Client: The target is a GP-PDE domain-containing protein. What is its site like?

Consultant: It is a patch of helices, loops and strands, with aromatic side chains among polar and basic ones. All structures and binding outcomes here are computed, not measured, and may be mistaken.

Client: The target sequence is: MRIISHRGNIRGRVPGRENAPSYIDCAIGNGYDVEIDVWLVDGEYWLGHDKPQYKVTWNWIFHRQFNLWLHCKNVEAAKSLSVFQSFCHTGDPYSYTSHGKVWLHDLEQTFDDKTIIPLLDWELVDSFKTHIKNEIPLGICTDYPYMLND

The starting 70-residue minibinder is: MPSRADRVSEEAWDARGGDGRDPDAAEAIRLLIGARSREMDRTGGRRSAEDLDRYLDHVERILDEAARRR

Predicted structure:
């Protein structure tokens, strides 16, 4: 199962560090994949949830490509980064990634072994661990990835 | 001196964007990355140095083939 840090968080939210490149590298160094928010504006790549915050390069993404899940925040980013594992959110209850995975946005939807489930809150992760009996998703994206370690 | 991965990254950027755009090469690289991602699903996201070298070899082959078409 893929364990995916939401924006670099490990033990809960740290809003001032979310999407920061050094914070992402720390999470990767702890053995997690990371979901990051990415923009392409005037030929430059940026990380940030609500707006471009941290400038990065194609090379920075390329070196980390196998541990990143790229949430593309504008169409330019989506077009440019489709070679990597990337997705967009359009308000539907799920998105397809560029590599054929399903990223849920509505937890009432069914899932399978190709589905990433965002369980952002501590309580959701705790409940998932208590009730795992029949089907394991491809991965979990959370602010609390440490809870999924054995 | 730039690393092998840095050179490959730069060539992949050139194939996908700028004046050197090659949509066929970009699609081949996307499929390769997808296949590698599926393999990493079985290993929980781990990879070795040998896996990186094999991946870079394959990307270079795709880029070399694209260059021969020009």

What's the binding outcome of I33N in the first round?

Consultant: A large predicted reduction. I33, on binder helix 2, nestles against target V83, F84 and H99, and the variant cannot be placed reliably. A polar amide probably suits that greasy patch poorly.

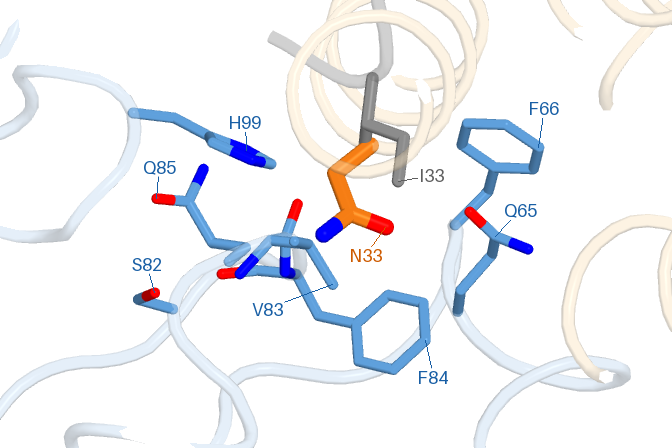
I33N overlaid on the earlier pose near target V83, F84 and H99, with the old side chain gray, the new orange and target residues blue. Only one of the repeated predictions is pictured each time, with dashes for its possible hydrogen bonds; only those that persist from model to model count as bonds in the text.

Client: Would R16N/D41Y be a step backward?

Consultant: Yes, predicted binding worsens sharply. On helix 1, R16 hydrogen-bonds to target Y45 and S80; on helix 2, D41 forms salt bridges with target R2 and K101. No dependable pose emerges. Lost reach or lost charge could be responsible.

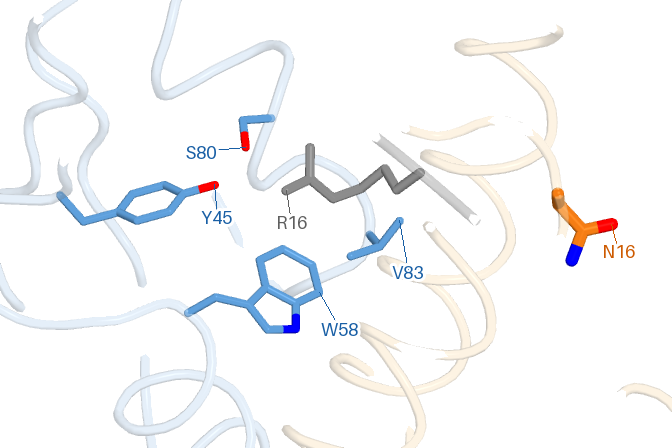
R16N overlaid on the earlier pose near target Y45, W58 and S80.

Client: Evaluate R36V: better binder, worse binder, or equivalent?

Consultant: A far worse binder, as modelled. R36 on helix 2 lies against target F66. The variant's placement is uncertain, but short, branched valine may reach that ring poorly or weaken the helix.

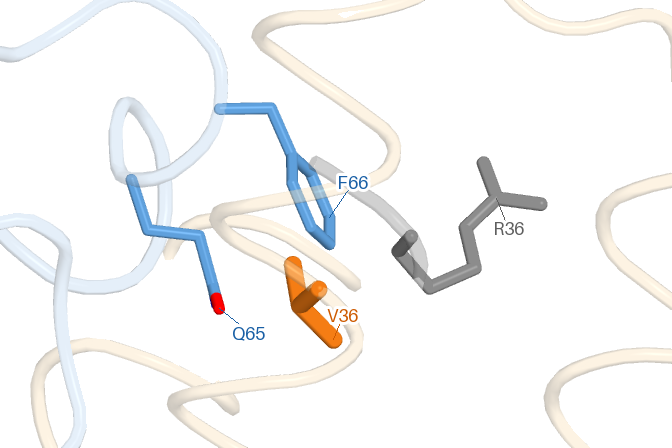
R36V overlaid on the earlier pose near target Q65 and F66.

Client: Does binding rise after D6H/G44M?

Consultant: No, it is predicted to fall. D6 on helix 1 hydrogen-bonds to target N59 and H63, while loop residue G44 grazes target R2. The new pose is unresolved, and neither mutation can be blamed separately.

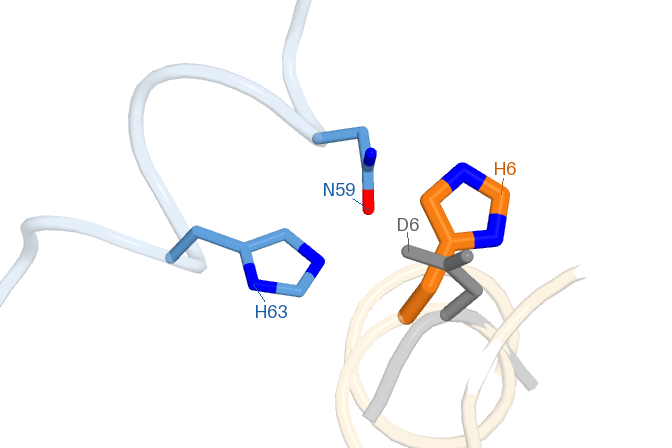
D6H overlaid on the earlier pose near target N59 and H63.

Client: What's the outcome of V8Y/R47I?

Consultant: A reduction in predicted binding. V8 on helix 1 skims target F62, and loop residue R47 rests against target F66. Tyrosine adds bulk and isoleucine removes charge, but without a trustworthy pose the cause stays open.

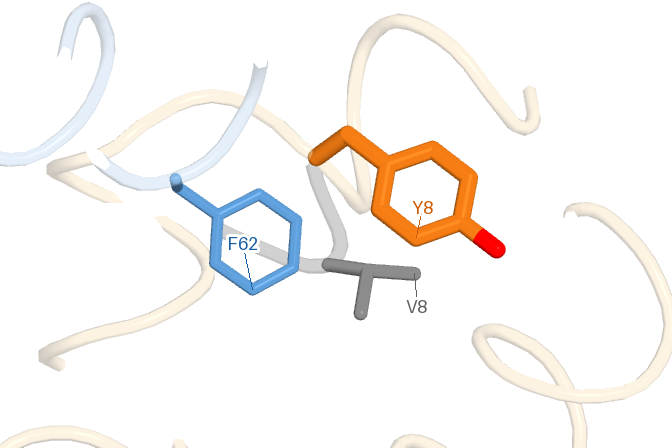
V8Y overlaid on the earlier pose near target F62.

Client: Would R30T/D41E set the binder back?

Consultant: Yes, modelled binding worsens greatly, leaving no clear pose. R30 on helix 2 leans on target S82 and V83, which threonine may not reach. Glutamate keeps D41's charge, though its length might misalign the bridges to target R2 and K101.

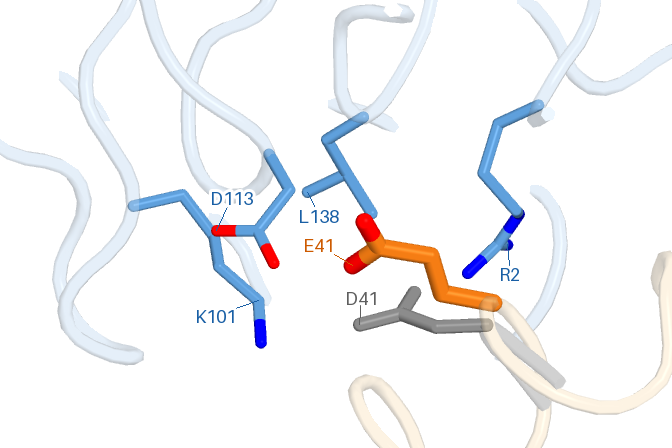
D41E overlaid on the earlier pose near target R2, K101 and L138.

Client: Is A12G/S37T better, worse, or equivalent?

Consultant: About equivalent in prediction, so it is not kept. On helix 1, position 12 loses a faint touch with target F62. On helix 2, position 37 trades a hydrogen bond to target Q85 for packing against H99. Gains and losses elsewhere may also cancel.

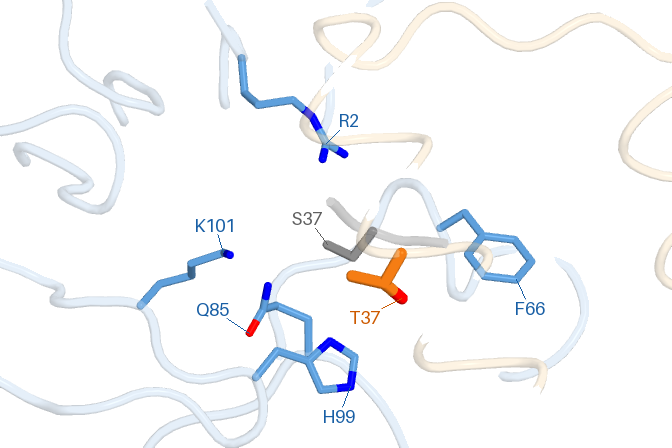
S37T near target F66, Q85 and H99.

Client: Determine whether binding rises after G45W.

Consultant: No, it falls in the prediction. Loop residue G45 lies at the fringe of target R2 and N67. The variant has no convincing placement; perhaps the loop needs glycine's flexibility or lacks room for tryptophan.

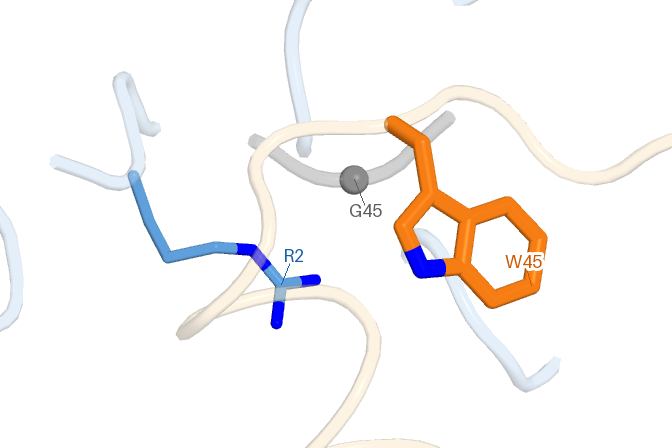
G45W overlaid on the earlier pose near target R2.

Client: What does G17V do to binding?

Consultant: It brings a large predicted improvement, and this variant replaces the start as the incumbent. Neither residue contacts the target steadily, so the effect looks indirect, perhaps a stiffening of helix 1. Binder R4 and R7 gain backbone hydrogen bonds with target H63, and binder V8 meets target W58. Binder D6 loses its bonds to target N59 and H63.

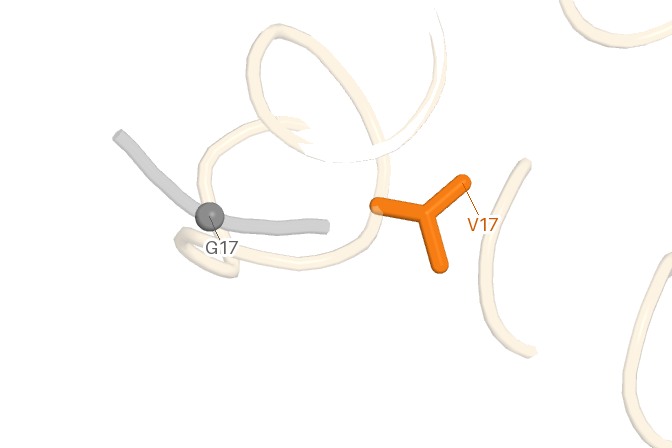
G17V, with the old binder overlaid on the new pose.

Client: Would adding R47P be a step backward?

Consultant: Yes, expected binding worsens greatly. R47 now only brushes target N67, and proline makes no lasting contact. Binder R7 loses its bond with target H63, but the contacts hardly explain so large a drop.

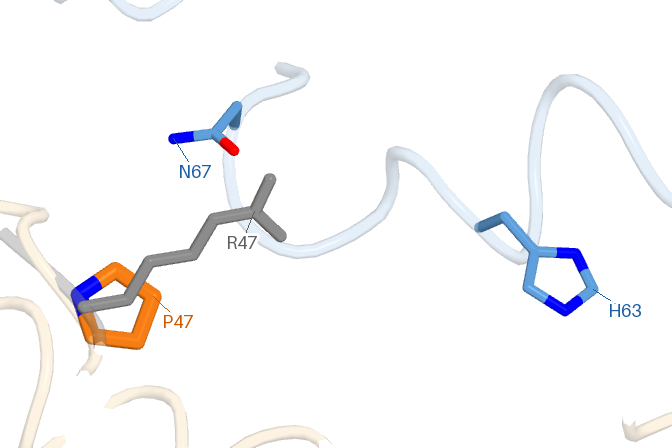
R47P near target H63 and N67.

Client: Evaluate R36L/S37Q: better, worse, or equivalent?

Consultant: Far worse, by prediction. In the incumbent, R36 touches target F66 and S37 hydrogen-bonds to target H99. The variant finds no reliable pose, and this round cannot separate the two mutations.

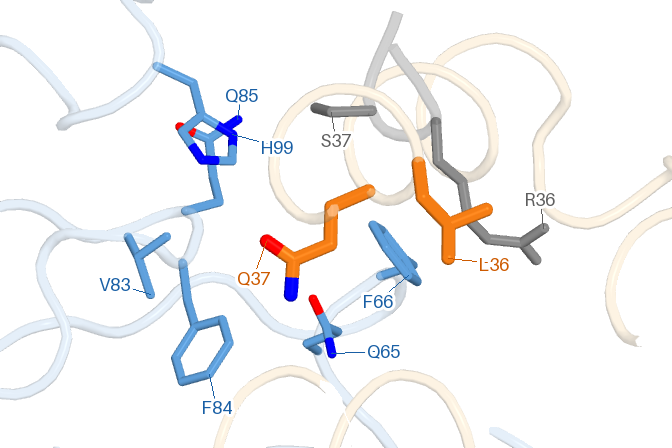
R36L/S37Q overlaid on the earlier pose near target F66, Q85 and H99.

Client: Does binding rise with R36L alone?

Consultant: No, computed binding falls steeply. Leucine still meets target F66, so that contact doesn't explain it. Farther away, binder R4, R7 and V8 lose their recently gained contacts, while D6 and S9 regain hydrogen bonds.

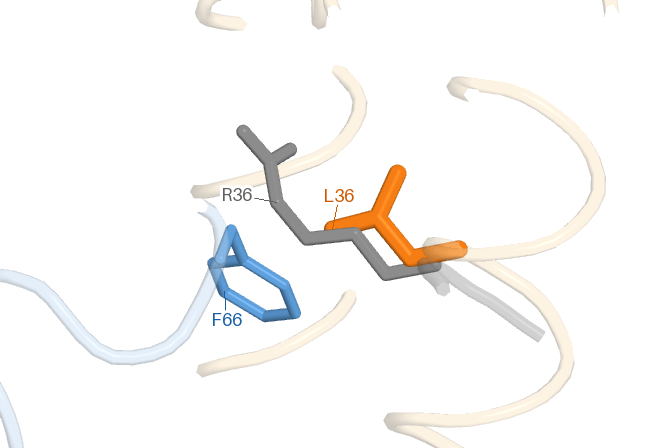
R36L near target F66.

Client: What's the binding outcome of W13L?

Consultant: A large predicted reduction. W13 on helix 1 spans target W58, F62, V83 and F84, whereas leucine reaches only W58. The broad indole ring probably covers this hydrophobic surface as a smaller side chain cannot.

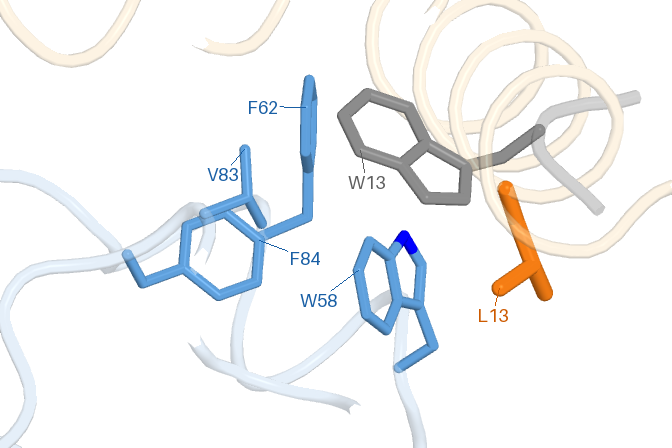
W13L near target W58, F62, V83 and F84.

Client: Would R16V/S37Q be a step backward?

Consultant: No, a large predicted step forward, and both join G17V in the incumbent. R16 has no stable contact going into this round, while V16 settles against target W58 and V83. Position 37 exchanges its hydrogen bond to target H99 for one to Q85, plus packing against F66. The pose shifts, and binder D6 again bonds to target N59 and H63. Added nonpolar contact and glutamine's reach may both help, but neither is isolated.

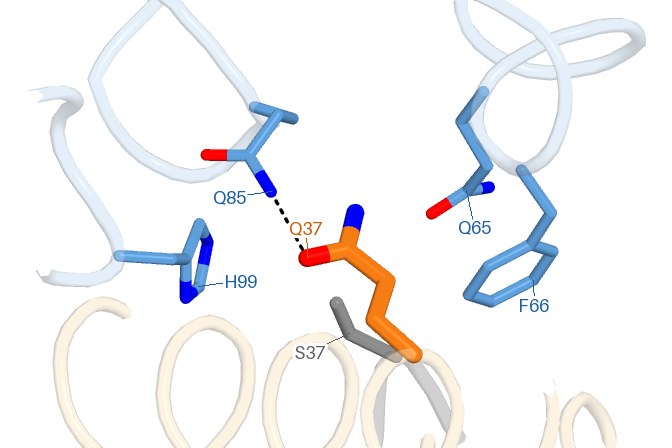
S37Q near target F66, Q85 and H99.

Client: Is R30I/R36L better, worse, or equivalent?

Consultant: A much worse binder in the model, with no settled pose. R30 touches target V83 and H99 and hydrogen-bonds to the S98 backbone, a bond isoleucine's side chain cannot make. Replacing R36 beside target F66 may also contribute.

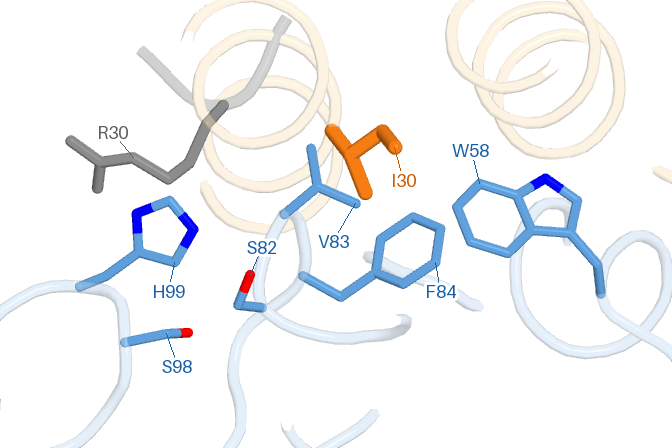
R30I overlaid on the earlier pose near target V83, S98 and H99.

Client: Determine whether binding rises after R36L/R47P.

Consultant: Yes, predicted binding rises, making this the incumbent. L36 keeps arginine's contact with target F66, and P47 joins it there, where R47 only skirted target N67. Binder R46 gains a hydrogen bond to the target's I28 backbone and contact with G31. Each mutation alone is strongly unfavorable on the earlier incumbent, so the gain seems to depend on their pairing, on R16V/S37Q, or on both. Proline may shape the loop to suit this pose.

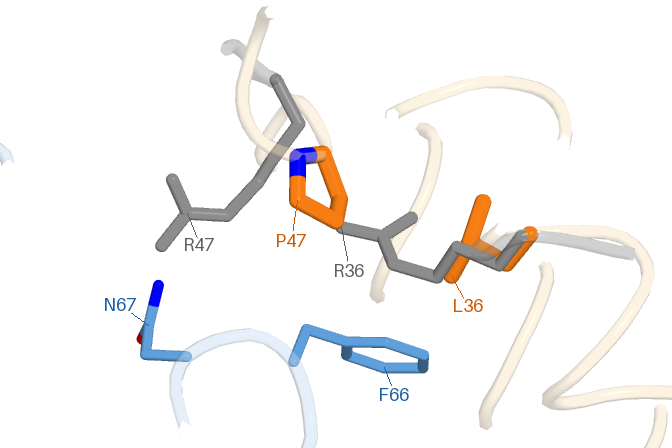
R36L/R47P near target F66 and N67.

Client: Which design comes out best overall?

Consultant: The one carrying R16V/G17V/R36L/S37Q/R47P, with a confidently modelled interface and far better predicted binding than the start: MPSRADRVSEEAWDAVVGDGRDPDAAEAIRLLIGALQREMDRTGGRPSAEDLDRYLDHVERILDEAARRR

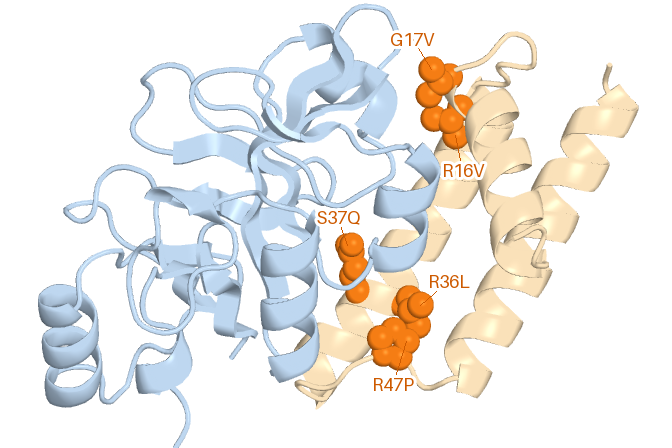
The final complex, with the target pale blue, the binder pale orange and side chains that differ from the start as orange spheres.

Client: What does this target want from a binder?

Consultant: The predictions favor hydrophobic cover over target W58, V83 and F84: a large aromatic at binder position 13, isoleucine at 33, and valines at 16 and 17, the latter touching target W58 and S80 in the final pose. Around target F66, they favor packing from binder L36, Q37, M40, P47 and Y55, with Q37 also bonding to target Q85.

The favored design also keeps polar partners: binder D6 for target N59 and H63, binder R30 for the target's S98 backbone, and binder D41 for target R2 and K101. These are only changed in pairs, so their individual worth is less certain.

The predictions argue against asparagine at 33, leucine at 13, valine at 36 and tryptophan at 45. L36 and P47 are favored only together, alongside V16 and Q37, so judge those positions with the rest of the interface in place.